Biochemist: What is the target, and where does the binder sit?

Structural biologist: It is a reverse transcriptase RNase H-like domain-containing protein from the spider Araneus ventricosus, possibly just one domain of it. The site consists mainly of strands and their neighbouring loops. Every structure and outcome we discuss is a computational prediction, with no binding measurement behind it.

Biochemist: The target sequence is: MAKATLLYHPSVDAKLALVTDSRDFAMGGVLQEISSNGPKPLGFFPKKLSPTQCKYSTYDRELLAAYSAIQHFRHLLEARVFTLYVDHKPLIFAFKQKQGKATPRRLKQLDFISQFTTDIKCLPGKGNVVADTLSRICEIQFSSLSDLEL

The starting design, a helical minibinder of 93 residues, is: MTKQELIDLIVERYSEVLKLIKKDPKKAKKEVKKLKKEIKKLVSELPEKITEEDINEVLERLFNVFVKELGKNYLQYMHLIFDVRFLLVAAQQ

Predicted starting complex, target first:
């Protein structure tokens, strides 16, 4: 069930940030309001991957996660400025460069995202060993576990 | 254990993990592994079904704790919150 449930409605002029993530079997994200008082969560997005989607490369799963999260929060994002944070640096370059040989699915998803925002950043902390180690523990554990446990 | 006790436990235990991150990152890693297994077991034994509202409460409380404890670095650790979401979603069934 991927129904959007907001914790709060954003203020009219609030800056928004969308953080997305993918795993071997699922994807997720959080929409945040950024103010002088700090970030506040507006809503969380979770979705299991289909069997076909589980076979996607890391690049394609991260692209799908961003695409799906924007669809989920579309009514909030359509006329708003927001930053998209992804955890896969090659995906950021895809938005900055012509994709002459990309698959139709990649082109569609990239184009869709670009209609909403061009402010796309990689999550910080790739040089932080502690953060990187902790963030990857779940993927390793779930990859070793049967999909039946989800 | 009650559903609310589990929710409170999750938030408390992750708060403890965040306090360990700078001091003893190896211990923090071990505690995250242990905690995920413990939560999975406790969720499976829970007589009550976890609702979407319950999940949102946990995630909002965790988000706020992460911002408080990590400051501007909270983004580096968002995967931990997503991990909790995934564990709890499995329990909705």
């Amino acid at each position: 069930m991927a129904k959007a449930t907001l914790l709060y409605h954003p203020s009219v002029d609030a800056k928004l940030a969308l953080v997305t993530d993918s795993r071997d079997f699922a994807m997720g994200g959080v929409l945040q309001e950024i103010s002088s008082n700090g970030p506040k969560p507006l809503g969380f997005f979770p979705k299991k991957l289909s069997p076909t989607q589980c076979k996607y490369s890391t690049y394609d799963r991260e692209l799908l996660a961003a695409y799906s999260a924007i669809q989920h929060f579309r009514h909030l994002l359509e006329a708003r400025v927001f930053t998209l944070y992804v955890d896969h640096k090659p995906l950021i370059f895809a938005f900055k460069q012509k994709q002459g040989k990309a698959t139709p699915r990649r082109l569609k998803q990239l184009d869709f995202i670009s209609q909403f925002t061009t402010d796309i950043k990689c999550l910080p902390g790739k040089g932080n060993v502690v953060a990187d180690t902790l963030s990857r523990i779940c993927e390793i554990q779930f990859s070793s576990l049967s999909d039946l446990e989800l | 254990m009650t559903k609310q006790e589990l929710i409170d436990l999750i938030v408390e235990r992750y708060s403890e993990v965040l306090k360990l991150i700078k001091k003893d990152p190896k211990k923090a890693k071990k505690e995250v592994k242990k905690l995920k297994k413990e939560i999975k077991k406790l969720v499976s034994e829970l007589p009550e079904k976890i609702t979407e509202e319950d999940i949102n409460e946990v995630l909002e409380r965790l988000f706020n704790v992460f911002v408080k404890e990590l400051g501007k670095n909270y983004l580096q650790y968002m995967h931990l919150i997503f991990d909790v979401r995934f564990l709890l979603v499995a329990a909705q069934q």

What does E52I/N56F, in the binder's third helix, do?

Structural biologist: It is predicted to be beneficial and becomes the working design. Glu52 only grazes target Thr5, and Asn56 rests against target Leu7. In the mutant the binder shifts: Ile52 brushes target Ala2, Lys3 and Pro46, while Phe56 lies against target Phe44 and Pro46. Binder Arg85 gains a salt bridge to target Asp21, as binder His79 loses its hydrogen bonds to target Asp21 and Asp87. Nonpolar side chains plausibly suit the phenylalanine and proline patch, but neither swap can be credited alone.

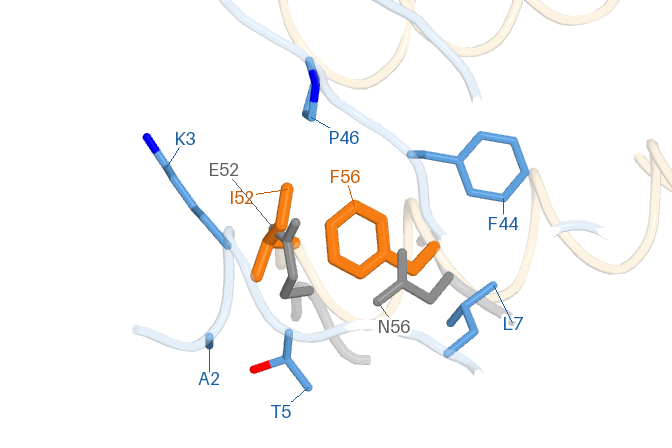
E52I/N56F near target Thr5, Leu7, Phe44 and Pro46, with old side chains gray, new ones orange and target residues blue. Throughout, dashed lines are the polar contacts of just the one model drawn; the description keeps to bonds found in a majority of the models.

Biochemist: And L59V, along the same helix?

Structural biologist: That is predicted to be strongly deleterious, so leucine stays. Both side chains contact target Phe44, though binder Arg85 loses touch with target Pro46. Valine is shorter and less comfortable in a helix, so it may fit the ring less snugly.

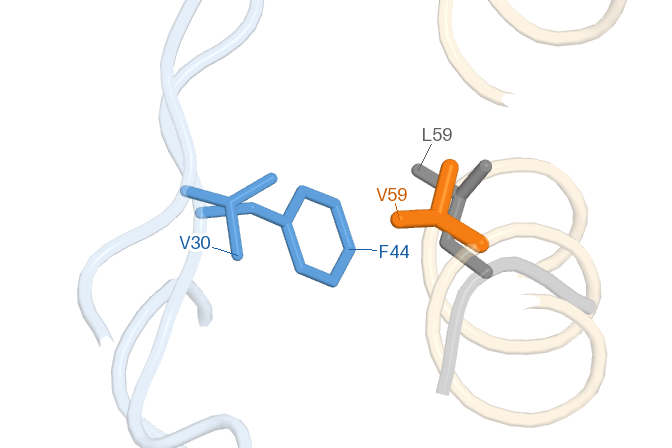
L59V beside target Val30 and Phe44.

Biochemist: What about F82M/D83N/Q93N?

Structural biologist: The mutant is predicted to be highly deleterious and is dropped. In the fourth helix, Phe82 covers target Val19, Asp21 and Val30. With the binder repositioned, Met82 loses Val30 and picks up target Thr20, Gly28 and Gly29. Asp83's salt bridge to target Arg23 gives way to hydrogen bonds from Asn83 to that arginine and the backbone of target Ser135. At the binder's end, Asn93 loses a faint contact with target Lys48. Losing the ring or the charge could be costly, but the effects cannot be separated.

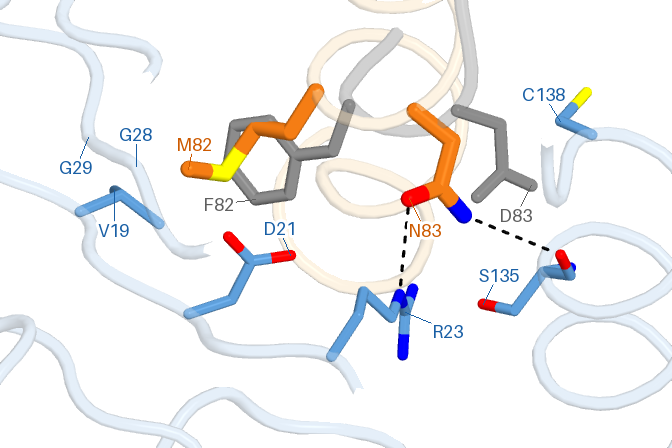
F82M/D83N among target Val19, Asp21, Arg23, Gly28, Gly29 and Ser135.

Biochemist: How does A90M fare?

Structural biologist: This swap is predicted to be beneficial and joins the working design. Late in the fourth helix, Ala90 scarcely reaches target Lys48, whereas methionine settles against target Phe25. Its long, flexible, nonpolar chain probably suits that loop's aromatic ring. Binder Tyr77 also gains a hydrogen bond to target Asn128, and binder Val89 meets target Pro46.

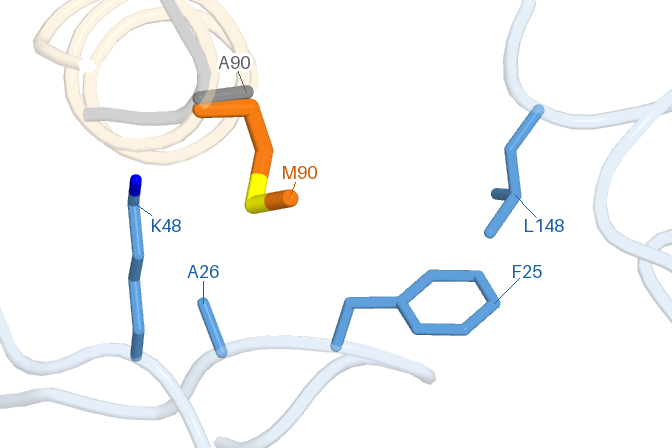
A90M with target Phe25, Ala26 and Lys48.

Biochemist: What happens with L59A?

Structural biologist: A strongly deleterious effect is predicted, and Leu59 is kept. Alanine still touches target Phe44. Contacts rearrange elsewhere: binder Tyr77 loses target Asn128, and binder Phe86 trades target Phe25 for Met27. Since both smaller residues fare badly, I infer that leucine's bulk matters beyond simply reaching the ring.

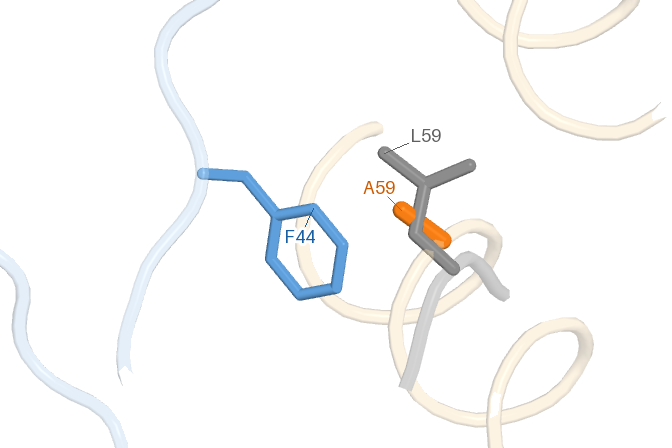
L59A next to target Phe44.

Biochemist: And K40A, in the second helix?

Structural biologist: It is predicted to be neutral and is not adopted. Lysine skims target Glu149, and alanine skims target Leu145. Some nonpolar contacts appear elsewhere, while binder Tyr77 loses its hydrogen bond to target Asn128. The position seems too peripheral to matter much.

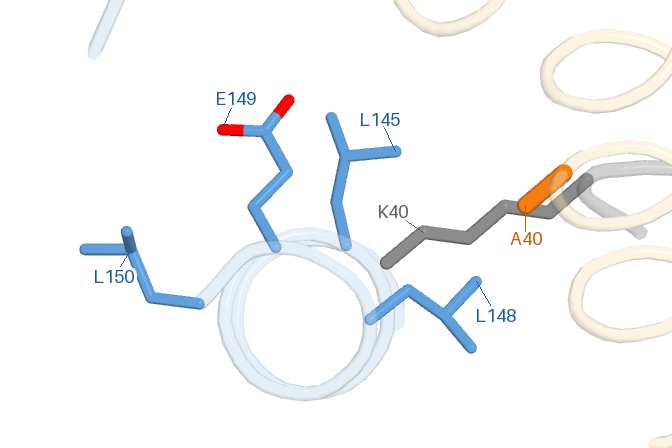
K40A near target Leu145, Leu148, Glu149 and Leu150.

Biochemist: What comes of Q76K/H79S/R85M, all in the fourth helix?

Structural biologist: Together they are predicted to be beneficial, and all three enter the working design. Lys76 keeps glutamine's contact with target Pro124 but loses its hydrogen bond to target Asn128. Ser79 retains a backbone hydrogen bond with target Arg23, giving up histidine's contacts with target Asp87 and Ser135. Met85 forfeits the salt bridge to target Asp21, keeps target Gly28 and Pro46, and adds Phe44. Binder Met78 now reaches target Val19 and Val30. Better nonpolar coverage of the strands may outweigh the lost polar bonds, though no swap is isolated here.

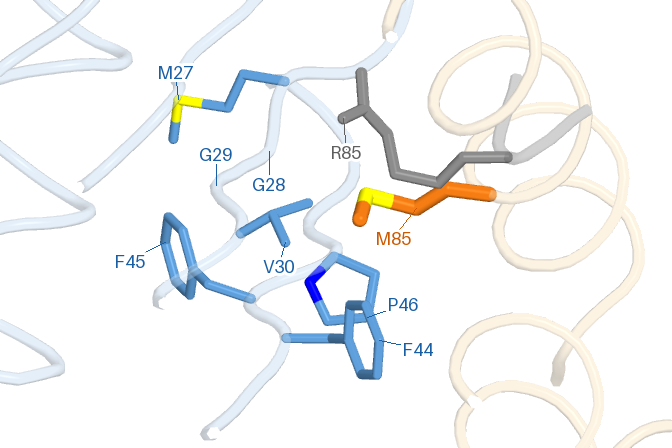
R85M with target Gly28, Phe44 and Pro46.

Biochemist: What if F56N restores the original asparagine?

Structural biologist: The reversal is predicted to be neutral, and the working design keeps Phe56. The ring's contacts with target Phe44 and Pro46 dwindle to a light touch on Phe44. It therefore looks dispensable in this background, perhaps because binder Met85 covers the same patch.

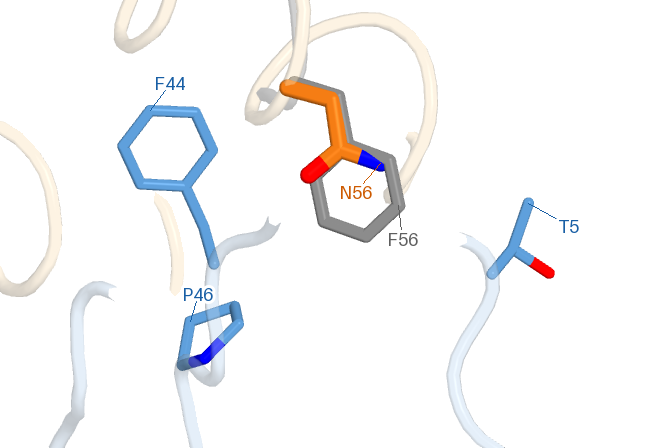
F56N beside target Thr5, Phe44 and Pro46.

Biochemist: How about K72E?

Structural biologist: Neutral is the prediction, so Lys72 remains. In this loop ahead of the fourth helix, neither residue makes lasting contact with the target, which probably explains why reversing the charge is tolerated.

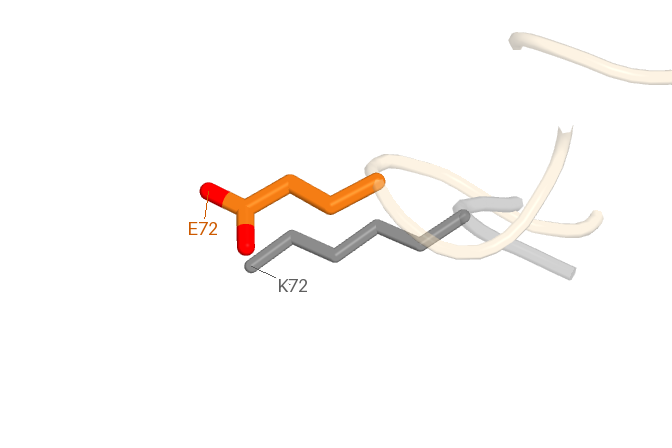
K72E, with no target residue close enough to draw.

Biochemist: And Y77W?

Structural biologist: It too is predicted to be neutral and is left out. The binder shifts, but in the current working design this fourth-helix tyrosine has no stable partner on the target, and the larger tryptophan finds none either.

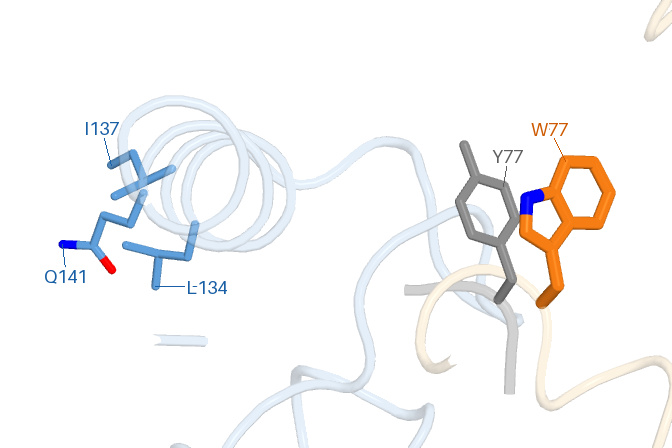
Y77W with target Leu134, Ile137 and Gln141.

Biochemist: What does F86I do?

Structural biologist: Its predicted effect is neutral, so Phe86 stays. The ring spreads from the fourth helix over target Asp21, Ser22, Arg23, Ala26, Met27 and Gly28. Isoleucine holds only Arg23, Ala26 and Met27, while the binder moves and its Lys29 forms a salt bridge with target Asp147. A smaller hydrophobic residue may suffice, or the new charge pair may compensate.

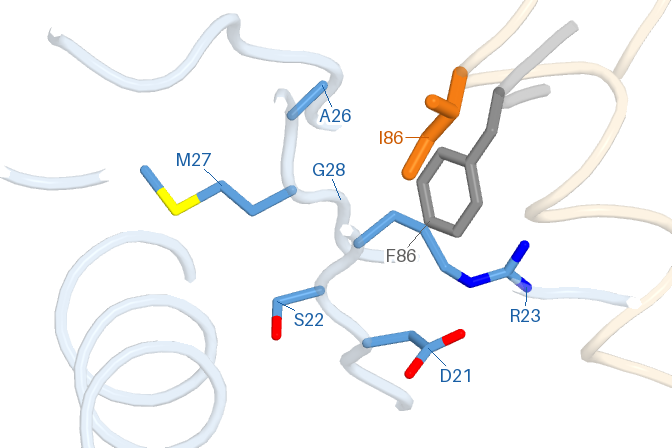
F86I among target Asp21, Ser22, Arg23, Ala26, Met27 and Gly28.

Biochemist: What about Y74V, early in that helix?

Structural biologist: This mutant is predicted to be neutral and is not carried forward. Valine loses tyrosine's hydrogen bond and packing with target Gln32 but still meets target Pro39, and binder Phe63 gains target Phe44. That hydrogen bond appears optional.

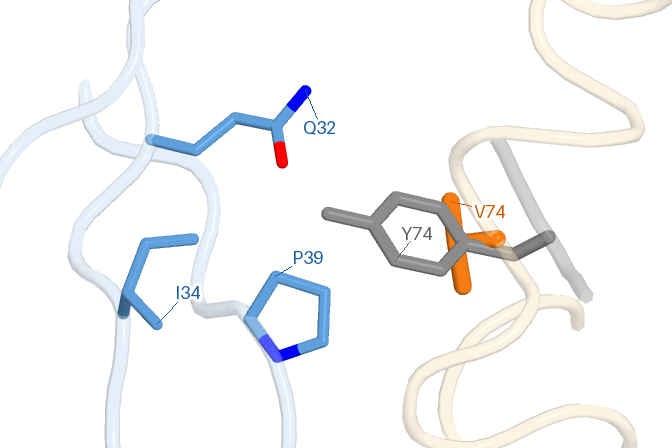
Y74V near target Gln32, Ile34 and Pro39.

Biochemist: And K30D?

Structural biologist: The swap is predicted to be neutral, leaving the working design unchanged. Neither side chain engages the target from this second-helix position. Elsewhere, binder Phe56 gains target Leu7, and binder Gln92 loses a backbone hydrogen bond with target Lys48.

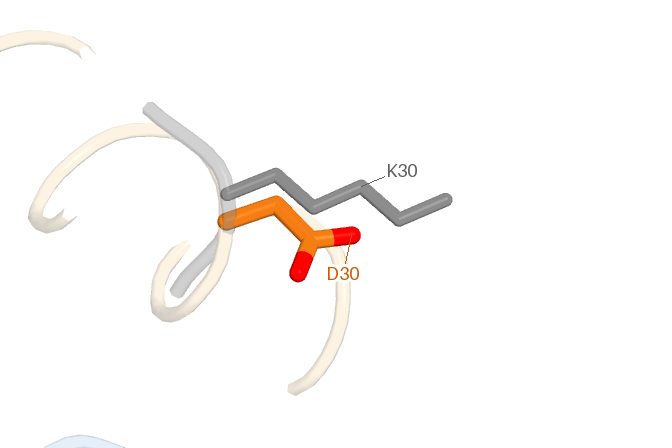
K30D, with no target residue near enough to show.

Biochemist: How does I21E/E60D turn out?

Structural biologist: The pair is predicted to be neutral and is set aside. In the first helix, Ile21 has no persistent target contact, whereas Glu21 forms a salt bridge with target Lys126. In the third, Asp60 preserves glutamate's contacts with target Leu7 and Tyr8, including the hydrogen bond to Tyr8. The new bridge may add little because water competes for both charges.

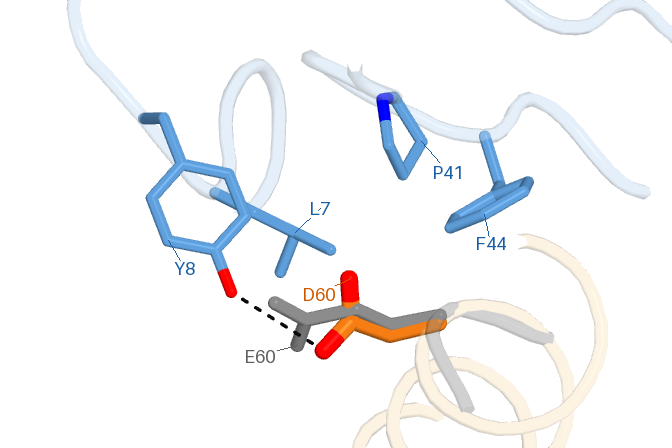
E60D with target Leu7, Tyr8, Pro41 and Phe44.

Biochemist: What about F56N/S79H/M90A?

Structural biologist: These reversals are together predicted to be neutral, so the working design stands. The binder shifts, and Asn56 only brushes target Phe44. His79 keeps the backbone hydrogen bond with target Arg23 and adds target Leu150. Ala90 loses target Lys48 but still reaches Phe25, so methionine's earlier benefit may depend on context. This mutant differs from the start only by E52I/Q76K/R85M, suggesting that those swaps together can sustain the gain.

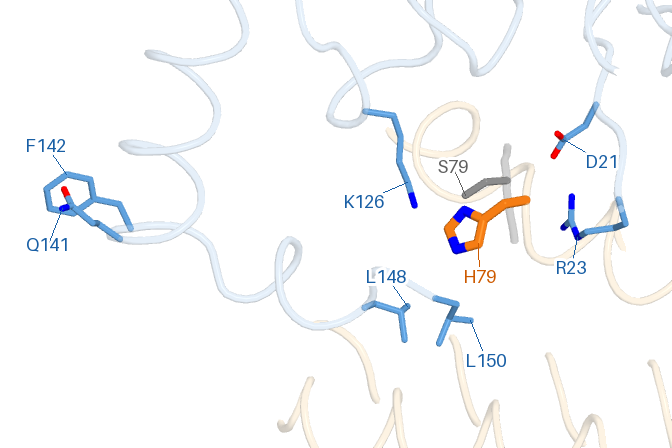
S79H near target Asp21, Arg23 and Leu150.

Biochemist: Which design is best overall?

Structural biologist: The one carrying E52I/N56F/Q76K/H79S/R85M/A90M. The combination is predicted to be strongly beneficial relative to the start, and its interface is modelled with confidence. Its sequence is: MTKQELIDLIVERYSEVLKLIKKDPKKAKKEVKKLKKEIKKLVSELPEKITIEDIFEVLERLFNVFVKELGKNYLKYMSLIFDVMFLLVMAQQ

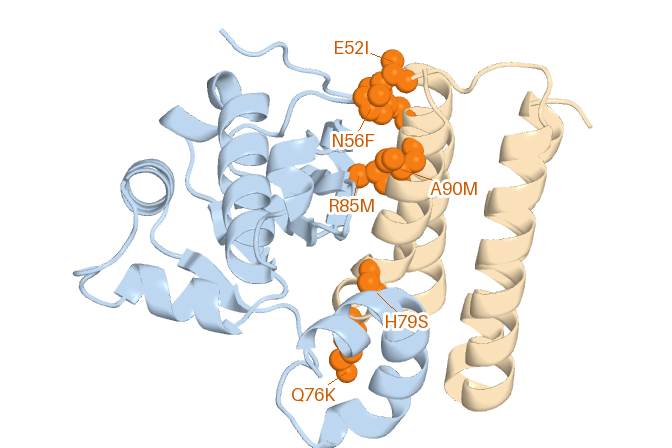
The whole final complex, with the target pale blue, the binder pale orange and side chains that differ from the start as orange spheres.

Biochemist: So what does this target want from a binder?

Structural biologist: The predictions favor a largely nonpolar face on the third and fourth helices, laid across the target's strands. Target Phe44 is best served by leucine at binder position 59, with Met85 alongside and Ile52 and Val89 against target Pro46. Binder Met78 and Phe82 cover target Val19 and Val30. Binder Phe63 spans target Val30, Gln32 and Pro39 to Pro41, although no mutant probes it.

Among polar contacts, the favored design pairs Asp83 with target Arg23 and an acidic residue at position 60 with target Tyr8. Binder positions 56, 74, 86 and 90 touch the target but tolerate smaller residues in the backgrounds examined.

The predictions argue against shrinking Leu59, and against replacing Phe82 and Asp83 together, though that mutant also alters Gln93. They show little reward for changing charges at the periphery or enlarging a ring that has no partner on the target.